The target is the bacterial CRISPR-associated endonuclease Cas1, which helps insert fragments of foreign DNA into CRISPR arrays.

Target sequence: MTARRMYALRLGEVLPHRDLNVLRGIEGARMKEAYALWANRIGIEWRGRCYDRANPNAADLPNQALNHAASAVEAAAAIAVTATSTIPQLGFIHEDAGHSFVLDIADLYRDAVIIPCAFKAARRIHEHPGENIERTTRRLTGKVLSDQNVIPEMIERIKALIEGHD

Starting antibody Fv: VH: QVQLVQSGAEVKKPGASVKVSCKASGYGFSATAIHWVRQAPGQGLEWMGYIDPLDDFIKYNEKFKGKATMTSDTSASTAYMELSSLRSDDTAVYYCARPKGIYEALEYWGQGTTVTVSS VL: DIVMTQSPSTLSASVGDRVTITCKASQSVHKFLAWYQQKPGKAPKLLISDASKLQSGVPSRFSGSGSGTEFTLTISSLQPDDFATYFCQQYFKPPYTFGQGTKLEIK

The predicted pose of the binder on its target:
Amino acid sequence: MTARRMYALRLGEVLPHRDLNVLRGIEGARMKEAYALWANRIGIEWRGRCYDRANPNAADLPNQALNHAASAVEAAAAIAVTATSTIPQLGFIHEDAGHSFVLDIADLYRDAVIIPCAFKAARRIHEHPGENIERTTRRLTGKVLSDQNVIPEMIERIKALIEGHD
Amino acid sequence: QVQLVQSGAEVKKPGASVKVSCKASGYGFSATAIHWVRQAPGQGLEWMGYIDPLDDFIKYNEKFKGKATMTSDTSASTAYMELSSLRSDDTAVYYCARPKGIYEALEYWGQGTTVTVSS
Amino acid sequence: DIVMTQSPSTLSASVGDRVTITCKASQSVHKFLAWYQQKPGKAPKLLISDASKLQSGVPSRFSGSGSGTEFTLTISSLQPDDFATYFCQQYFKPPYTFGQGTKLEIK
């Protein structure tokens, strides 16, 4: 518990405004603008972020793709967290590094990876309606993760965060 | 060091085709689109279109649709533009260029490929 | 298509002069406008992005301003290296059209 709490505080220093309740108004407006800009530049129809916990499959194609791209980047972040846990000095952090830390690392890549990949996948389905949105989104996101060395970058960010506090 | 290196100059007869290559290095090839821009002798710059290597999406300037065919080979980090049914007014320098980020200004340019179409 | 109209087409000036080149869009391009410099036999070089953002390595005597439909490139004190052709380009909506160019000549 102590190491987990220290890790959450260190993450807070890297992402000072990630508390959803504190930043909801400010980050919500900036996120809305970012989605609209990306949709316009990629050339897809965008009606706003749709998150329906009662019916997650009711979302339109761009929203489905956002969920799939986020899941792919989350998987990459989980790999990066696991990789850092094999370093002796970081082993205790892995025990306390929970699902929320993985999501926070993944969220660093929302504008750089998640949104562009998702919206390009939606565009591709429009051009190729026989393709599956989940498979297409995962394929495009995986290619960007590989081409831009995202997992190694995540590892270096995690190492810098932890080493800077010791 | 982002670099775009284009294939060499070409001299063609009317009716022929030409394929210009643009090899990218120094960045992940799928990160940004490759744009094509032409410049006829003594003339200004004309945007021809782009190809997005991530999904091979292509946006043509309608003026060049049917004349130009854009493709890419991600494994070779190379974009291609083929011009078909060449005429003398297709004589120009053809540039490839890429933005730093998606849909931004064209920060990196190839050296240009001169295509000359003459009888 | 969004038409980009530059003025003047040719500008004669002396070293040390302040010069201004304008670019007018036929419809709003917001801030999505770039300025390029091109010398004979060379590829264009990006100077300014997003109407006013100076690119790395470009001398501070270059500046850009404007939004919407009217934009300017200013060179505050001309140097010999600045005699070239200048192009604006909008990248708001395809086709991403260029202006016709402004040739800056030594007087």

The site on Cas1 is almost entirely helical. It mixes basic residues (Arg41, Lys120, Arg123, Arg124, Lys143) with hydrophobic ones (Leu37, Trp38, Leu140, Val144) and the polar pair Asp147 and Gln148. Antibody residues are marked VH or VL and numbered sequentially along each chain, not by an antibody numbering scheme. All structures and binding outcomes here are computed rather than measured.

In the starting design, VH Asp52 and Asp55 form salt bridges with the basic residues of Cas1, and VH Leu54 lies against Lys120, Leu140, Lys143 and Val144. CDR-H3 and CDR-L1 meet the target around Trp38 and Arg41.

VH L54D+I102N ranks far worse than the start, which remains the working design. The variant cannot be placed reliably on Cas1, so its contacts are unknown. Both mutations make a hydrophobic side chain polar, plausibly costing the packing of VH Leu54 around Cas1 Leu140 and of VH Ile102 against Trp38. Their separate effects are unresolved.

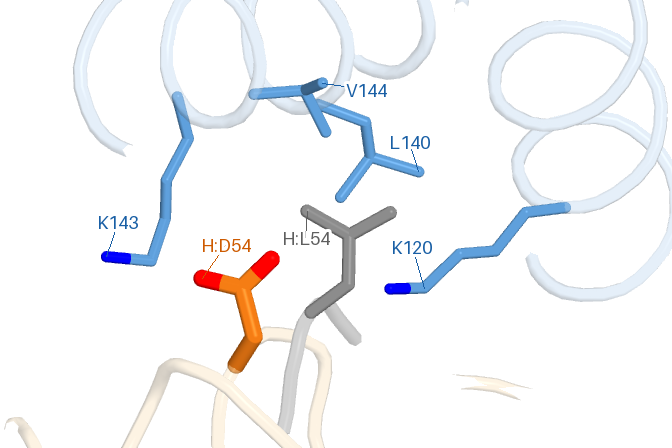
VH L54D beside Cas1 Lys120, Leu140, Lys143 and Val144, with the old side chain in gray, the new in orange and target residues in blue. Each close-up shows one of several predicted models, with close polar atoms joined by dashes; the text follows the consensus of the predictions, so the two can differ.

VH E104D leaves predicted binding about the same and is not kept. Both acids only graze Cas1 Arg41, so shortening this CDR-H3 side chain probably has little to disturb.

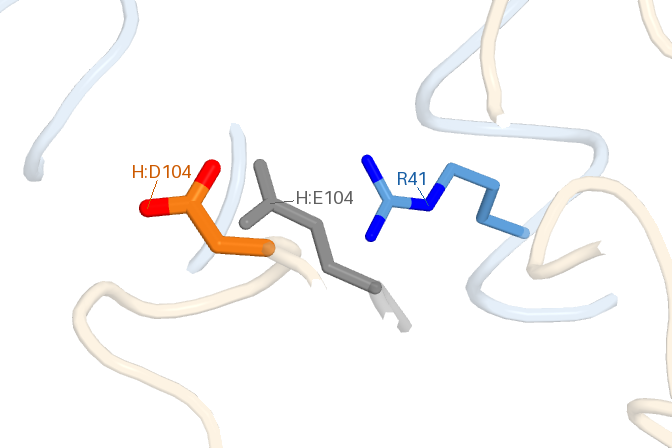
VH E104D near Cas1 Arg41.

VH S30N ranks level with the working design and is set aside. The CDR-H1 serine hydrogen-bonds to Cas1 Asp147, whereas asparagine only brushes Lys143 and Asp147. That bond appears to contribute little.

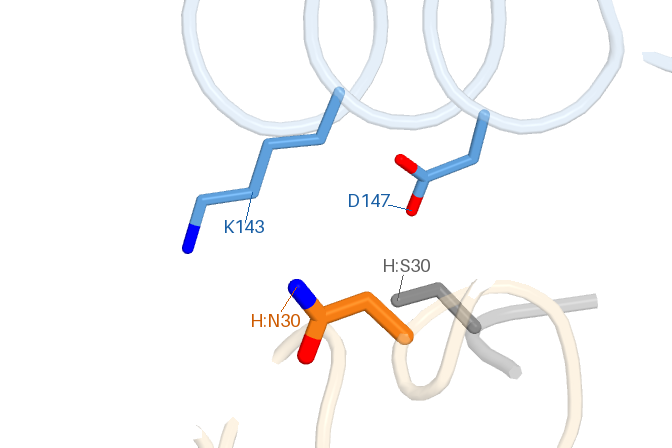
VH S30N with Cas1 Lys143 and Asp147.

VH D52T+L54Q is predicted to destabilize the complex greatly and is dropped. No dependable model of the bound variant emerges. Threonine lacks the charge that pairs VH Asp52 with Cas1 Lys120 and Arg123, and glutamine puts an amide where leucine meets nonpolar surface. Either change, or both, could account for the loss.

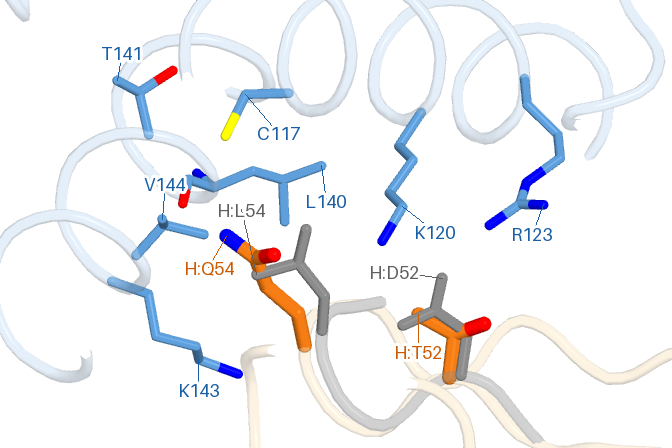
VH D52T+L54Q laid onto the earlier design's pose, with Cas1 Lys120, Arg123, Leu140, Lys143 and Val144.

With VH D52Y, predicted binding is far weaker, and aspartate stays. The binding geometry is again uncertain, but this variant isolates the position. Tyrosine cannot replace the salt bridges to Cas1 Lys120 and Arg123, and its ring may also be too large for the space.

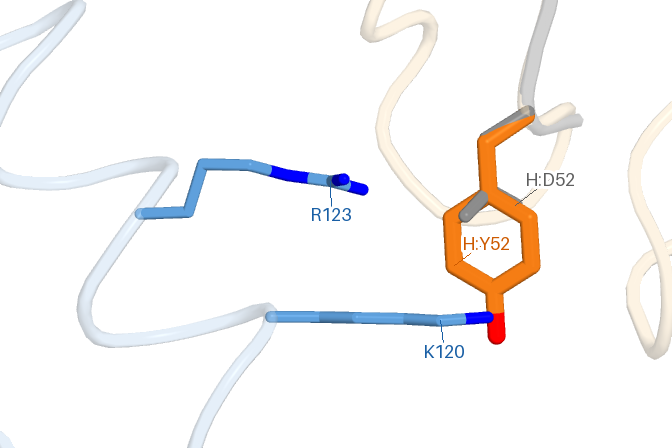
VH D52Y laid onto the earlier design's pose, beside Cas1 Lys120 and Arg123.

VH Y103E is predicted to stabilize the complex and becomes the working design. The CDR-H3 tyrosine rests on Cas1 Arg41 and Ile42 and hydrogen-bonds to Arg123. Glutamate keeps a backbone hydrogen bond with Arg41, but lies against Trp38 and forms a salt bridge with Lys120. Elsewhere, VH Asp56 pairs with Cas1 Arg124, and VL Phe92 meets Arg41. An acid suits these basic surroundings, although the gain could also come from removing the ring.

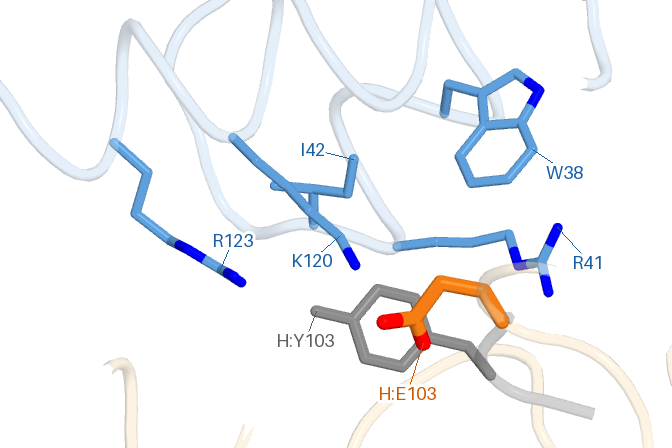
VH Y103E among Cas1 Trp38, Arg41, Ile42, Lys120 and Arg123.

VH E103M + VL H30Y leaves the modelled interaction essentially unchanged and is not adopted. Methionine gives up the salt bridge to Cas1 Lys120 but contacts Trp38, Arg41 and Ile42 and retains the backbone bond. VL Tyr30 sits on Cas1 Leu37 as histidine does, and VL Phe92 gains a backbone bond with Arg41. The salt bridge seems either dispensable or compensated.

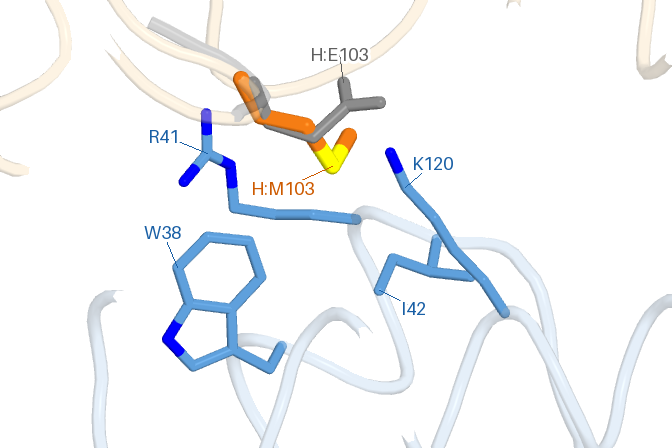
VH E103M with Cas1 Trp38, Arg41, Ile42 and Lys120.

VH D56G+E103Y ranks worse and is discarded. Glycine loses the salt bridge to Cas1 Arg124, and the restored tyrosine scarcely reaches Arg41. VH Ile102, VL His30 and VL Phe92 also lose packing contacts. The result fits the earlier preference for glutamate over tyrosine, though VH D56G may contribute.

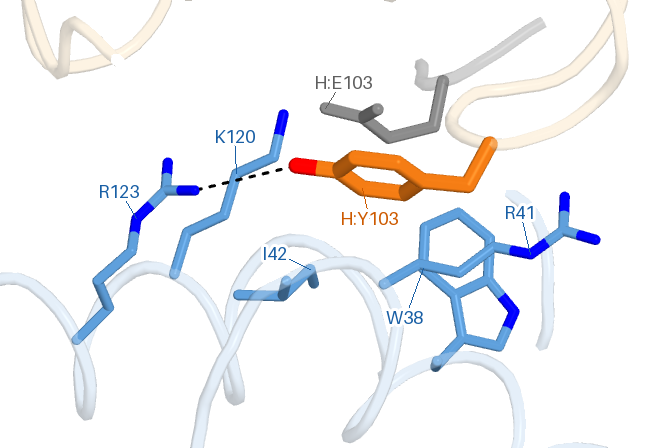
VH E103Y with Cas1 Trp38, Arg41, Ile42, Lys120 and Arg123.

VL F92Y has no clear effect on predicted binding, so phenylalanine remains. This CDR-L3 residue exchanges packing across Cas1 Leu37, Asn40 and Arg41 for packing and a backbone hydrogen bond at Asn40. VH Ser30 gains a bond to Cas1 Asp147, while VH Asp56 loses its salt bridge and VH Ile102 some packing. These shifts may cancel.

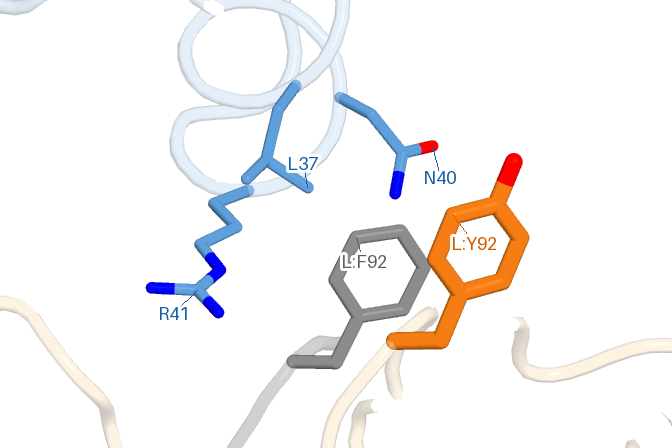
VL F92Y beside Cas1 Leu37, Asn40 and Arg41.

With VL F32Y, the modelled interaction gets weaker, and the mutation is rejected. The CDR-L1 ring moves from Cas1 Arg41 to Leu37. VH Glu103 loses its contacts with Trp38 and Arg41, and VH Asp56 its salt bridge with Arg124. Accommodating the added hydroxyl may therefore shift the wider interface.

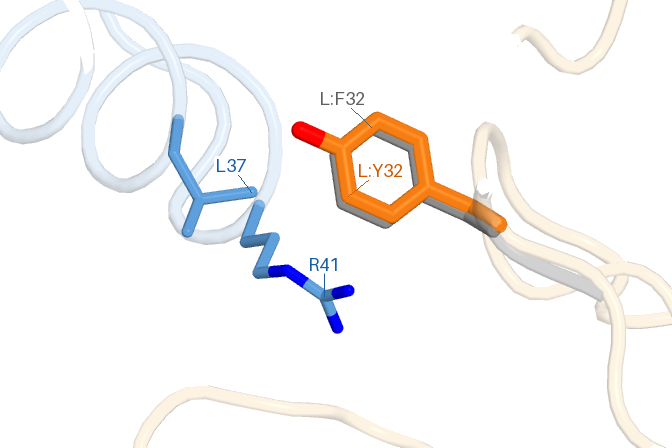
VL F32Y with Cas1 Leu37 and Arg41, the old binder laid onto the new pose.

VH E103G ranks about the same as the working design, which keeps glutamate. Glycine makes only marginal contact with Cas1 Arg41, giving up the backbone bond, the Trp38 packing and the Lys120 salt bridge. Since this costs so little, the benefit of VH Y103E probably owes more to removing tyrosine than to adding charge.

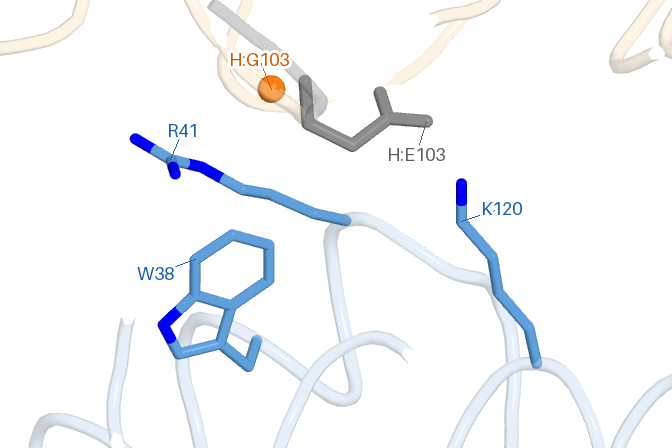
VH E103G with Cas1 Trp38, Arg41 and Lys120.

VH D56T + VL Y96R is predicted to destabilize the complex and is not carried forward. Threonine replaces the salt bridge to Cas1 Arg124 with a hydrogen bond, and VH Glu103 loses its pairing with Lys120. VL Tyr96 lightly touches Cas1 Arg41, whereas arginine finds no consistent partner. Both mutations make the antibody more positive, which may be unfavorable against a basic site, but neither is tested alone.

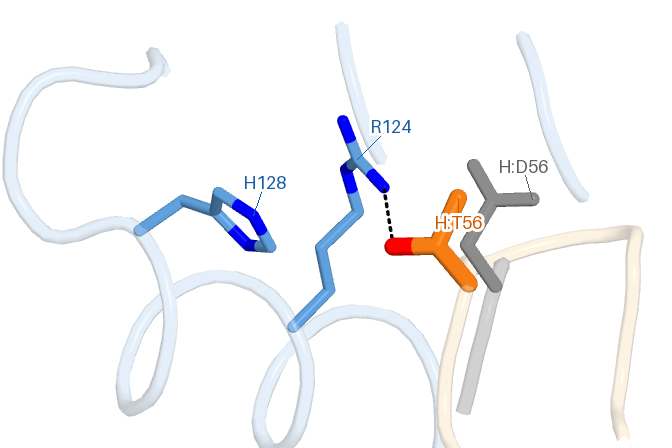
VH D56T near Cas1 Arg124 and His128.

For VH D55W+D56Y, predicted binding is about equal, and the working design stands. Salt bridges to Cas1 Arg123 and Arg124 give way to aromatic packing: VH Trp55 lies on Cys117, Lys120, Ala121 and Leu140, and VH Tyr56 on Arg124 and His128. New backbone hydrogen bonds also form. Together these contacts may offset the lost charge pairs.

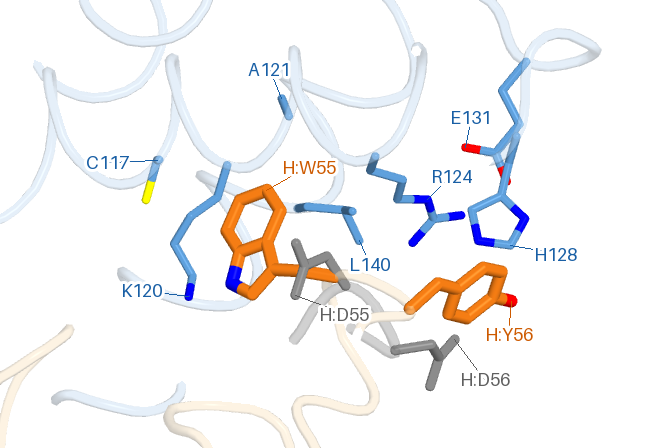
VH D55W+D56Y with Cas1 Cys117, Lys120, Ala121, Arg124, His128 and Leu140.

With VH A31G+F57D, the modelled interaction gets stronger, and both mutations join the working design. Where VH Ala31 rests against Cas1 Asp147, glycine makes backbone hydrogen bonds with Asp147 and Gln148, perhaps because the loop can approach more closely. VH Asp57 turns a ring contact with Cas1 Arg123 into a salt bridge, and VH Asp55 gains one with Lys120, although VH Lys59 now sits near the like-charged Arg123. The gain cannot be assigned to either mutation alone.

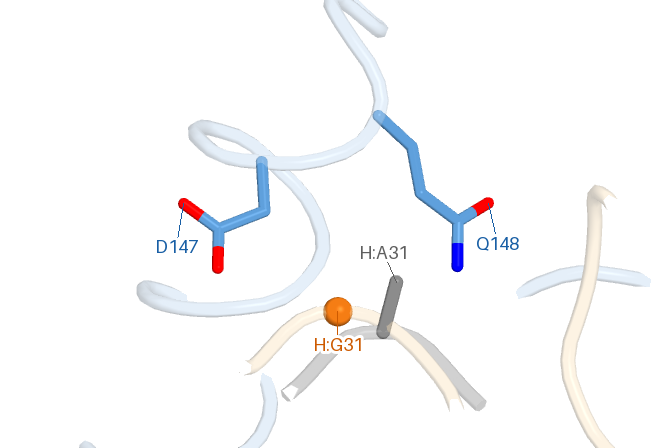
VH A31G beside Cas1 Asp147 and Gln148.

VH T32Y+P53L ranks better, and the pair is retained. Tyrosine packs against Cas1 Gln148, which threonine hardly reaches. VH Pro53 has no lasting target contact, whereas VH Leu53 and its neighbor Leu54 both form backbone hydrogen bonds with Cas1 Lys143, possibly because removing proline lets CDR-H2 adjust. VH Asp57 adds a salt bridge to Lys120, and VH Ile102 trades Val144 for Trp38, while VH Ser30 and Asp56 lose polar contacts. The shares of the two mutations are unknown.

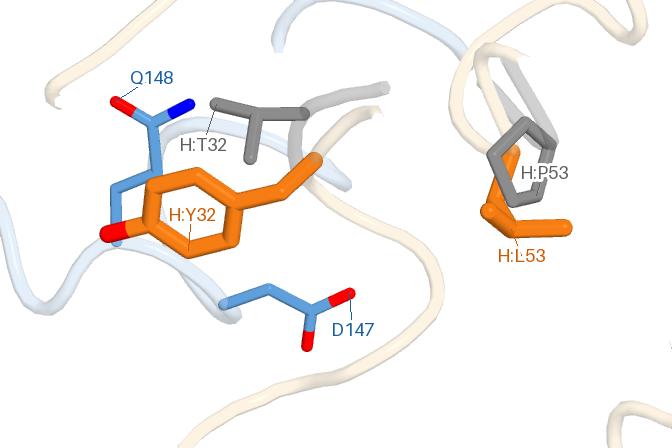
VH T32Y+P53L with Cas1 Asp147 and Gln148.

The best design overall carries VH A31G+T32Y+P53L+F57D+Y103E, with VL unchanged. It ranks far better than the start, and its interface is modelled with confidence.

Final sequence: VH: QVQLVQSGAEVKKPGASVKVSCKASGYGFSGYAIHWVRQAPGQGLEWMGYIDLLDDDIKYNEKFKGKATMTSDTSASTAYMELSSLRSDDTAVYYCARPKGIEEALEYWGQGTTVTVSS VL: DIVMTQSPSTLSASVGDRVTITCKASQSVHKFLAWYQQKPGKAPKLLISDASKLQSGVPSRFSGSGSGTEFTLTISSLQPDDFATYFCQQYFKPPYTFGQGTKLEIK

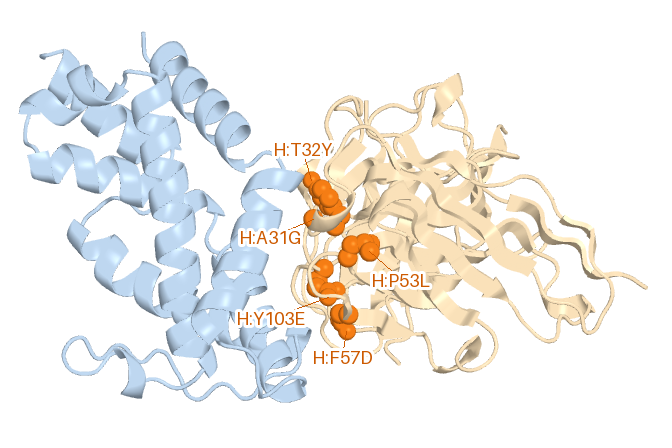
The final complex, with Cas1 in pale blue, the antibody in pale orange and side chains that differ from the start as orange spheres.

Against this site, the predictions favor a CDR-H2 that combines acidic side chains with a hydrophobic anchor. VH Asp52, Asp55 and Asp57 engage the basic patch at Cas1 Lys120 and Arg123, while VH Leu54 covers Leu140, Lys143 and Val144. The evidence is clearest for VH Asp52, since VH Leu54 is only replaced alongside other mutations, and VH positions 55 and 56 jointly tolerate aromatics. Near Cas1 Lys143 to Gln148, the favored combination is glycine at VH 31, tyrosine at VH 32 and leucine at VH 53, which supplies backbone hydrogen bonds and ring packing.

Around Cas1 Trp38 and Arg41, the predictions favor keeping VL Phe32 and, less certainly, the hydrophobic VH Ile102. VH 103 accepts glutamate, glycine and, in a paired variant, methionine. They argue against tyrosine at VH 52, VH 103 or VL 32, against polar replacements for VH Leu54, and, more tentatively, against adding net positive charge opposite this basic surface.